# Designing a minibinder against a DUF4440 protein

The target is a DUF4440 domain-containing protein from Pseudomonadota.

Target sequence: MQRTKSNSAEETSRNDSIMSFEKMGDQQLWDIANPIMDNLMDASTQLDHAKHVRDFTERMKVIVTPEYFQRICQQYQAEKGYFSTRMPVAVFRRPDSVAIVWKQSFTKAPGEFVAEMVLVHKNGKYWVDHVMVF

Starting binder sequence: MKLTKEEIKYEIKKDIRIMMEVYEEALRKLEADDGGENEKEKRRTRKQLLKLIAFNKEKMKKVDDGDDLFYV

Backbone model:
């Protein structure tokens, strides 16, 4: 991947404002959201709390403690097994965030579940401010 | 820093309300839009949004009952 246009000091200074979610196309939003969800779901499968909360806002890190994470993982893995297919459904742009919805399947549970995520943009990075499967 | 169970409940309920607001706004926009989508696709999207709202209402009841939600 070529980085030259975005890394020059002149370009960074002149174009320091980050594109708002409302100006981003759907594919751009999926390209940001999918790797973040992939990471946190893989970490959930591996019971790796540090990896799971890597992209969380500070608020979310306070909510999703190692103990809460372990309890939730034990529950869903016993009841539903492991994550399988995840299919995109929709993105919903808000002035300062984006909500992203997928359909989620599991190895031991029939039917389709919903995966929700909210991303916010802060200090040049995208952060997870909500994520839930139900 | 650790949160009490009640503080965690409050934060979770706030997230549920935010998601309901997201889906309700999307529904309002869908109902107001006369162009751009065919009626079949509009009806399907409406049903999906209503289901998402209903699921989030169920999540609110689970929080009130003290059940954990799948925060993953």
């Amino acid at each position: 991947m070529q980085r030259t246009k975005s890394n020059s000091a002149e370009e960074t200074s002149r174009n320091d404002s980050i594109m708002s979610f409302e100006k981003m196309g759907d594919q751009q939003l999926w390209d940001i959201a999918n790797p973040i969800m992939d990471n946190l779901m893989d970490a959930s499968t591996q019971l790796d709390h540090a990896k799971h909360v890597r992209d969380f806002t500070e608020r979310m890190k306070v909510i999703v403690t190692p103990e809460y994470f372990q309890r939730i993982c034990q529950q869903y893995q016993a009841e539903k097994g492991y994550f399988s297919t995840r299919m995109p459904v929709a993105v919903f742009r808000r002035p300062d965030s984006v909500a992203i919805v997928w359909k989620q399947s599991f190895t031991k549970a029939p039917g389709e579940f919903v995966a929700e995520m909210v991303l916010v943009h802060k200090n040049g990075k995208y952060w997870v401010d909500h994520v839930m499967v139900f | 820093m650790k949160l009490t169970k009640e503080e965690i409940k409050y934060e979770i309920k706030k997230d549920i309300r935010i998601m309901m607001e997201v889906y309700e706004e999307a529904l309002r926009k869908l109902e107001a839009d006369d162009g751009g989508e065919n009626e079949k696709e509009k009806r399907r999207t409406r049903k999906q949004l209503l289901k998402l709202i209903a699921f989030n209402k169920e999540k609110m009841k689970k929080v009130d009952d003290g059940d954990d939600l799948f925060y993953v």

All structures and effects on binding described here come from computation, not measurement.

## The binder's tail and helices

Problem: What happens when the binder's C-terminal tail takes D68→M and L69→T?

Solution: Predicted binding is about the same, so the starting design remains the incumbent, the design to beat. M68 gives up a salt bridge to target R71 and a hydrogen bond to Q75, making a backbone hydrogen bond with target Y68 instead. Position 69 moves from target M132 to I72 and Q75. The tail seems able to trade partners.

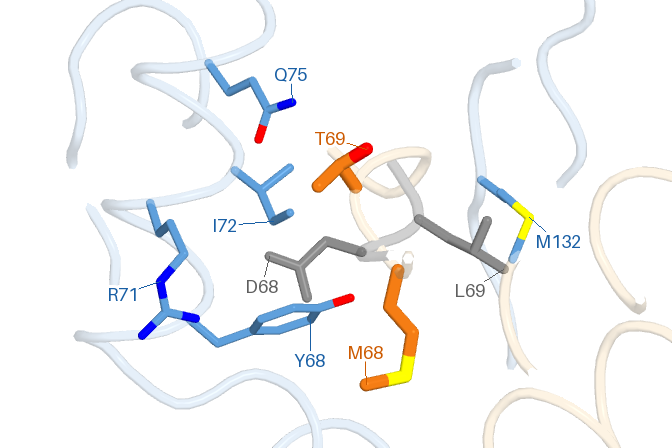
D68→M and L69→T beside target Y68, R71, Q75 and M132, with old side chains gray, new ones orange and target residues blue. Dashes in these pictures mark polar contacts in a single prediction; the text goes by what most predictions agree on, which may be fewer bonds.

Problem: How does the binder respond to Y23→H in helix 1 and K59→E in helix 2?

Solution: It is expected to be a far weaker binder, and cannot be placed reliably on the target. In the incumbent, both residues engage target E116, Y23 through a hydrogen bond and K59 through a salt bridge. A glutamate would plausibly repel E116, while histidine offers less surface to target F92 and V101. Either could be responsible.

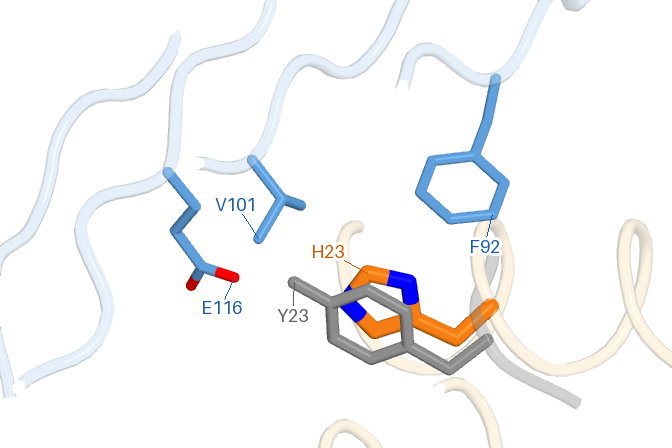
Y23→H with target F92, V101 and E116.

Problem: Does moving a side-chain branch matter, as with I8→L in helix 1?

Solution: This mutant is predicted to bind more tightly and becomes the incumbent. I8 has no lasting contact, whereas L8 reaches the ring of target Y68, and binder L69 now meets target Y68 and R71. Leucine branches farther from the backbone, which may help it reach this surface, and it generally suits helices better.

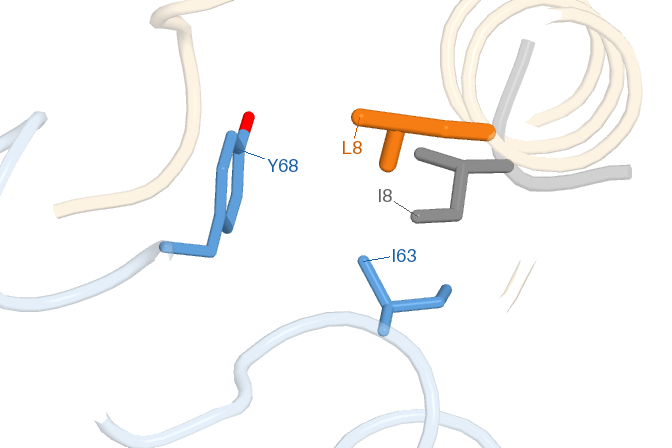
I8→L with target I63 and Y68.

Problem: What if both aromatic residues in the tail become aliphatic, through F70→V and Y71→I?

Solution: The pair is predicted to be harmful and is dropped. Binder Y71 spans target M60, I63, V64, Y68 and M132, but I71 keeps only Y68 and M132. V70 shifts to target Y76 and V133, pairing with the V133 backbone. Those gains apparently fail to repay the lost nonpolar contact.

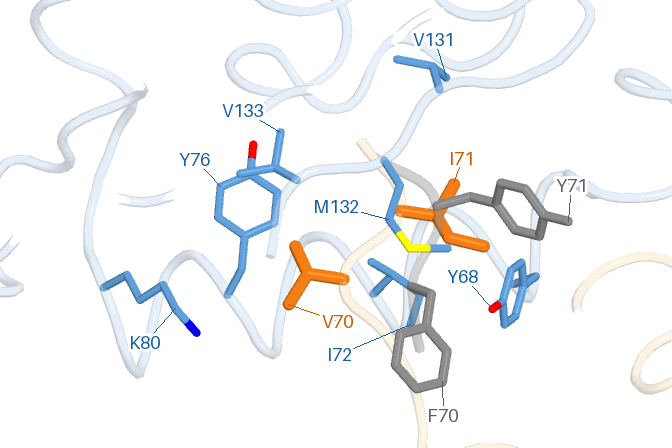
F70→V and Y71→I near target Y68, Y76, M132 and V133.

## Around target I63 and the strand surface

Problem: What does L3→W do in the binder's N-terminal loop?

Solution: The mutant is predicted to bind much more weakly, so L3 stays. Both side chains lie against target V62 and I63, but elsewhere binder E11 loses its salt bridge to target R59, and binder V22 leaves target F92 and A99. Although other contacts form, the bulky indole may push helix 1 out of position.

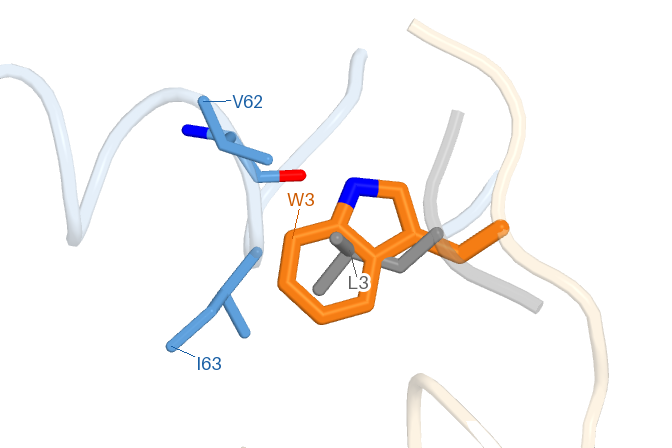
L3→W with target V62 and I63.

Problem: How does helix 2 fare with the shorter side chains of F55→A and E58→D?

Solution: These mutations are predicted to be harmless but bring no gain, and the incumbent stands. A55 still touches target F134 while losing V114, and neither acid at position 58 has a steady partner in this comparison. The ring at 55 appears dispensable.

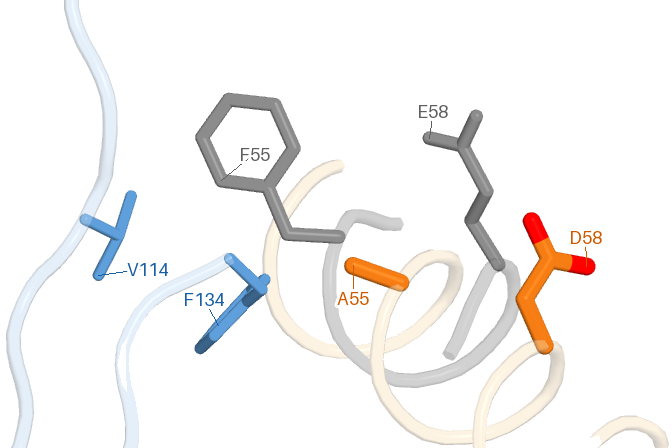
F55→A and E58→D with target V114 and F134.

Problem: What follows from V22→A in helix 1, together with D68→N in the tail?

Solution: A far weaker binder is expected, and neither mutation is kept. V22 nestles among target F92, R94 and A99, which alanine scarcely reaches. N68 loses the salt bridge to target R71. Since the earlier mutant carrying M68 tolerates losing that bridge, the gap at 22 is the likelier cause, though it is not tested alone.

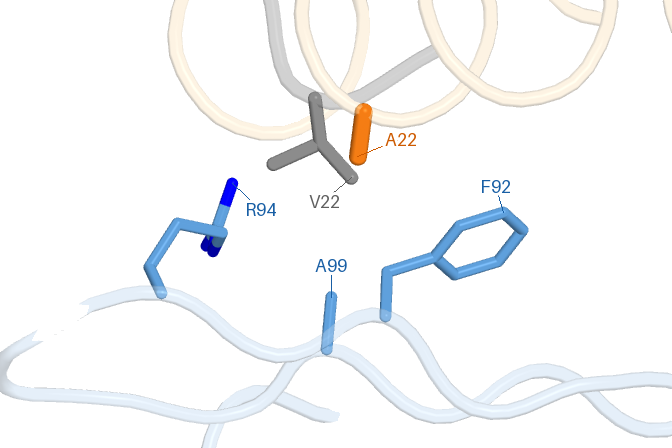
V22→A with target F92, R94 and A99.

Problem: What is the effect of E11→P in helix 1?

Solution: It is predicted to be harmful, so E11 stays. Proline keeps the contact with target I63 but cannot form the salt bridge to R59. It also lacks the backbone NH that helices use for hydrogen bonding, so both lost charge and helix strain may contribute.

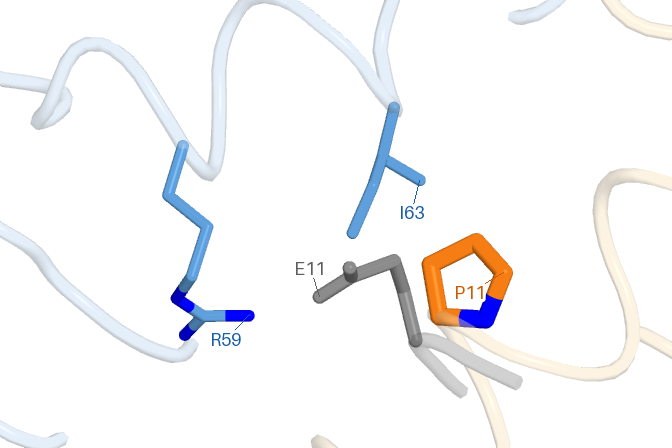
E11→P with target R59 and I63.

## Between target Y68 and the V133 strand

Problem: Suppose helix 1 takes K9→Q and the tail takes L69→N. What changes?

Solution: The design is expected to be a stronger binder, and both mutations enter the incumbent. Position 9 has no stable target contact before or after. L69 leans on target Y68, R71, I72 and Q75, whereas N69 keeps I72 and hydrogen-bonds to Q75. Binder F70 also gains backbone pairing with target V133. The amide may settle the tail in this partly polar spot, although Q9 could share the credit.

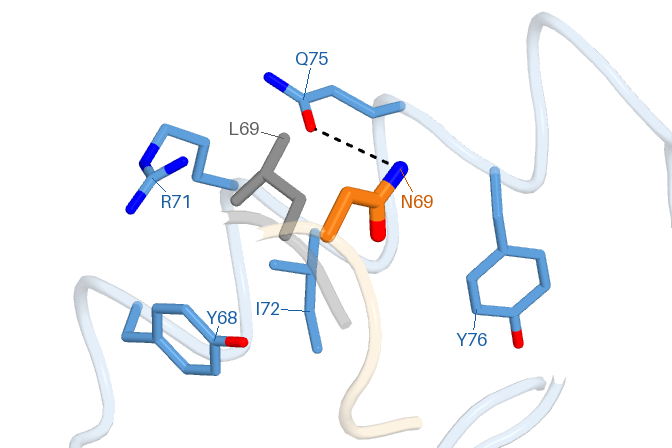
L69→N near target Y68, R71, I72 and Q75.

Problem: Do two conservative mutations in the terminal loops, K2→R and F70→Y, make a difference?

Solution: The mutant is predicted to bind more weakly and is set aside. The mutated sites offer little explanation: position 2 stays unengaged, and Y70 reproduces the contacts of F70 with target M132, V133 and F134. The cost may be indirect, as binder I16 loses target M132, and binder E58 and K62 lose target F134.

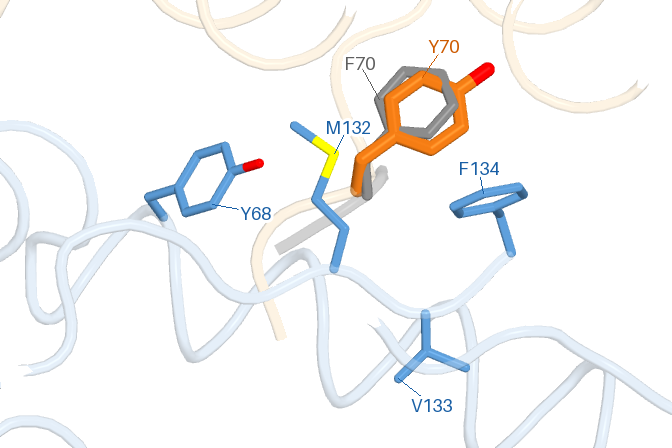
F70→Y with target Y68, M132, V133 and F134.

Problem: What about N56→K in helix 2, combined with N69→I in the tail?

Solution: The combination is predicted to be very harmful and is discarded. K56 replaces a hydrogen bond to target E116 with a salt bridge and reaches F134, while I69 touches target Q75 without hydrogen-bonding to it. Meanwhile, binder L8 loses target Y68, and binder Y23 loses target F92. Accommodating the longer lysine may disturb the fit, but the lost amide at 69 could also matter.

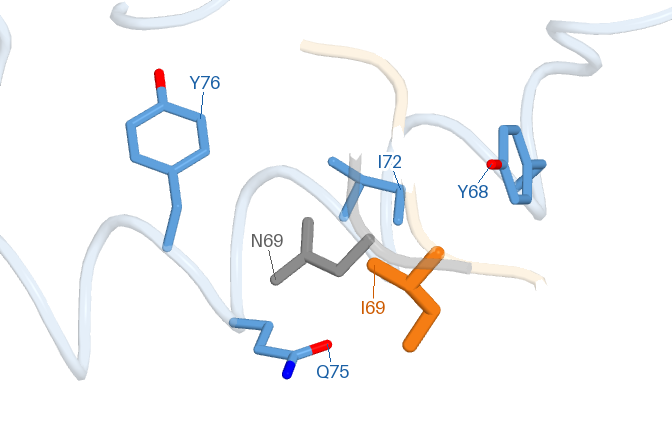
N69→I with target Y68, I72, Q75 and Y76.

Problem: How do F55→D in helix 2 and D68→E in the tail affect the design?

Solution: It is predicted to bind about as tightly as the incumbent, which stays. E68 preserves the salt bridge to target R71 and the backbone hydrogen bond with target Y68. Position 55 exchanges target V114 for F134. That even an acid is accepted there again suggests little need for the ring.

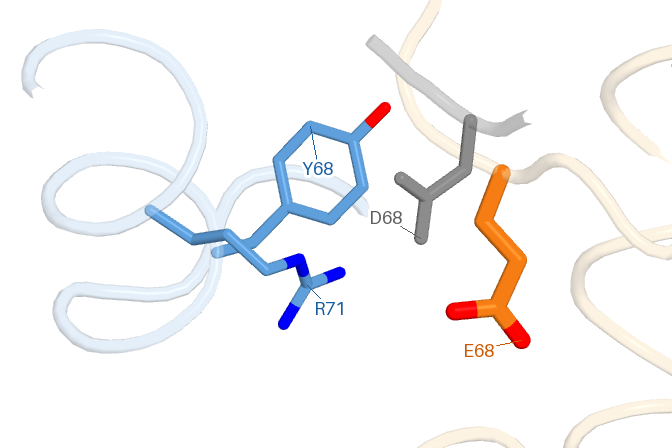
D68→E with target Y68 and R71.

Problem: What happens when Y71→I in the tail is paired with F55→L in helix 2?

Solution: Together they are predicted to be helpful, giving a new incumbent. L55 touches target F134 instead of V114. I71 leaves the patch around target I63 for a largely nonpolar site formed by Y76, F83, F106 and V133, and pairs with the V133 backbone. Beta-branched isoleucine suits such strand-like geometry. Its different placement in the mutant with F70→V suggests that its neighbors matter, though its contribution cannot be separated from that of L55.

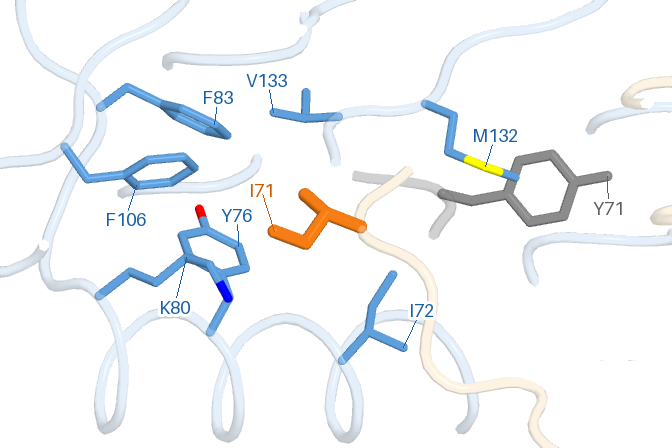
Y71→I near target Y76, F83, F106 and V133.

## Helix 1 along target R59 and F92

Problem: What do I12→W and D15→Q, about a turn apart in helix 1, do together?

Solution: They are expected to make a weaker binder, so the incumbent holds. I12 only grazes the target, while W12 presses against target I63, Y68 and M132. Q15 gives up the salt bridge to target R59 and hydrogen-bonds to the D129 backbone. The added contacts evidently do not pay, perhaps because tryptophan crowds the interface.

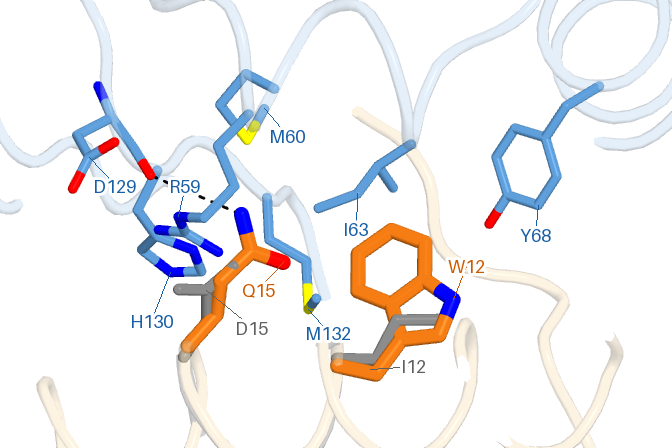
I12→W and D15→Q near target R59, I63, Y68, D129 and M132.

Problem: What comes of V22→F in helix 1, alongside D68→E in the tail?

Solution: Little change in binding is predicted, and neither is adopted. F22 retains target F92, R94 and A99 and extends to S97 and V98, while E68 maintains the bridge to target R71. Position 22 seems to have room for a ring, although valine apparently suffices.

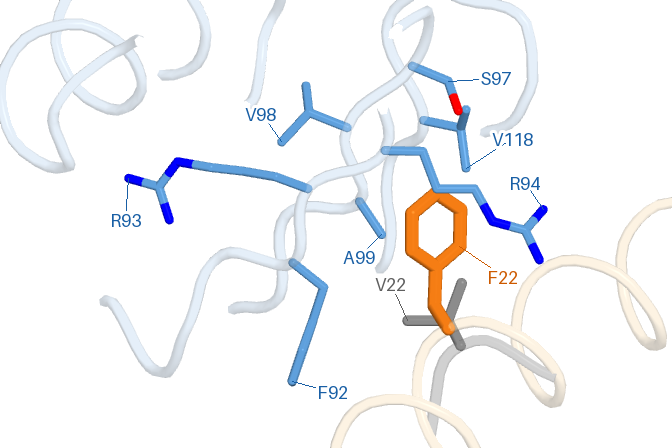
V22→F near target F92, R94, S97, V98 and A99.

## Around target H130, M132 and F134

Problem: How does the binder fare with M1→Y at its N-terminus and F70→V in its tail?

Solution: It is predicted to bind more weakly, leaving the incumbent in place. Position 1 still only brushes target V62, and position 70 still meets target M132. However, binder I71 loses target F83, and the salt bridges from binder E21 and K59 to target R94 and E116, respectively, disappear. Phenylalanine may help position its neighbors, but no mutant isolates it.

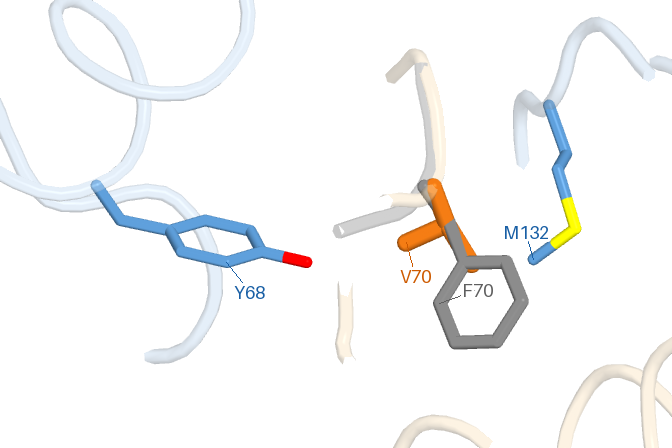
F70→V with target Y68 and M132.

Problem: What if helix 2 takes L49→I and returns to its original residue at 55 with L55→F?

Solution: This pair is predicted to be harmful and is not kept. F55 adds target V114 to its contact with F134, but I49 loses the hold that leucine has on target F92. The loss at 49 may explain the result, though leucine may also simply suit position 55 better.

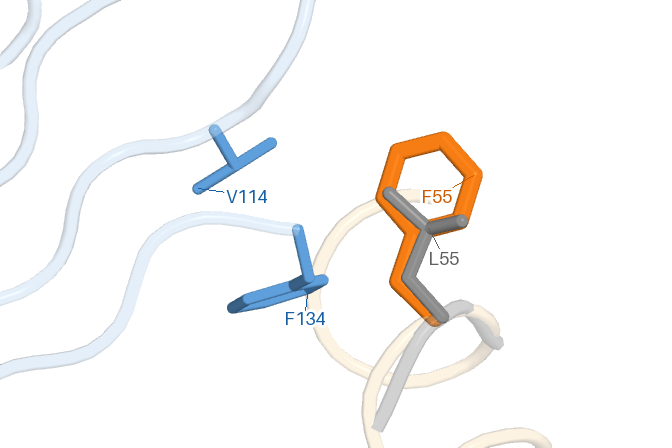
L55→F with target V114 and F134.

Problem: How does helix 1 respond to I12→L and D15→G?

Solution: The mutant is expected to be neither stronger nor weaker as a binder, so the incumbent remains. L12 makes only glancing contact, and G15 loses the salt bridge to target R59 and most contact with H130. Binder E11 and K14 now rest against R59, perhaps compensating. The bridge from D15 thus looks dispensable, which points toward W12 as the earlier difficulty.

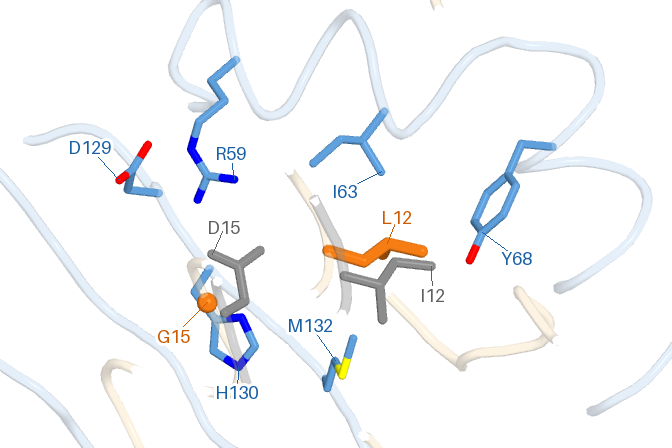
I12→L and D15→G near target R59, I63, H130 and M132.

Problem: What results from M19→R in helix 1 and L55→S in helix 2?

Solution: The mutant is predicted to bind far more weakly, with no trustworthy bound arrangement, and is rejected. In the incumbent, M19 fits among target A99, E116 and H130, and L55 touches target F134. Because position 55 accepts alanine and aspartate in other mutants, suspicion falls on R19. Burying its large charged group may cost more than nearby E116 can repay.

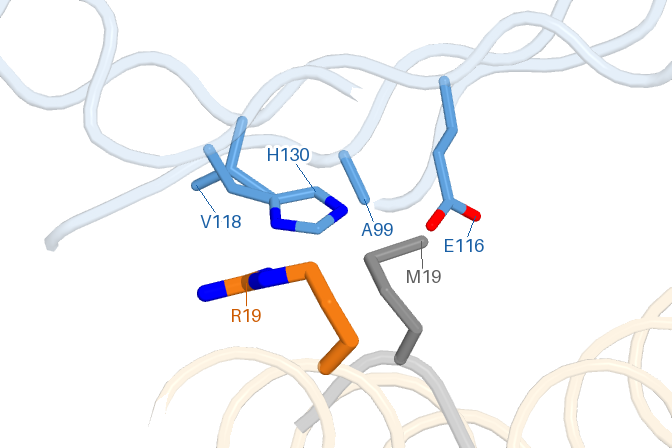
M19→R with target A99, E116, V118 and H130.

## The whole interface

The best design carries I8→L, K9→Q, F55→L, L69→N and Y71→I. It is predicted to bind far more tightly than the starting design, with a confidently modelled interface.

Final binder sequence: MKLTKEELQYEIKKDIRIMMEVYEEALRKLEADDGGENEKEKRRTRKQLLKLIALNKEKMKKVDDGDDNFIV

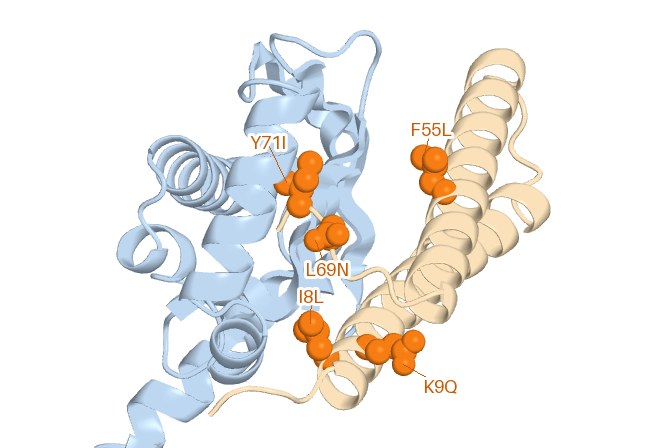
The final complex, with the target pale blue, the binder pale orange and side chains that differ from the start as orange spheres.

What does this target want from a binder? Most mutations come in pairs, so the preferences of single positions are largely inferred. Against the target's strands, the predictions favor nonpolar cover around F92 and A99, supplied by binder M19, Y23, L49 and a residue at least as large as valine at 22. Target E116 is well served by hydrogen bonds from binder Y23 and N56 and a positive charge at 59. Along the target's helices, the predictions favor leucine at binder positions 3 and 8, and glutamate at 11 facing target R59.

In the binder's tail, they favor asparagine at 69 beside target R71 and Q75, phenylalanine at 70, and, with those neighbors, isoleucine at 71 pairing with the backbone of target V133. Binder positions 15, 55 and 68 appear more forgiving.

The predictions disfavor tryptophan at binder position 3 and proline at 11. Less certainly, they argue against tryptophan at 12, alanine at 22, a long positive side chain at 19 or 56, and a negative charge at 59.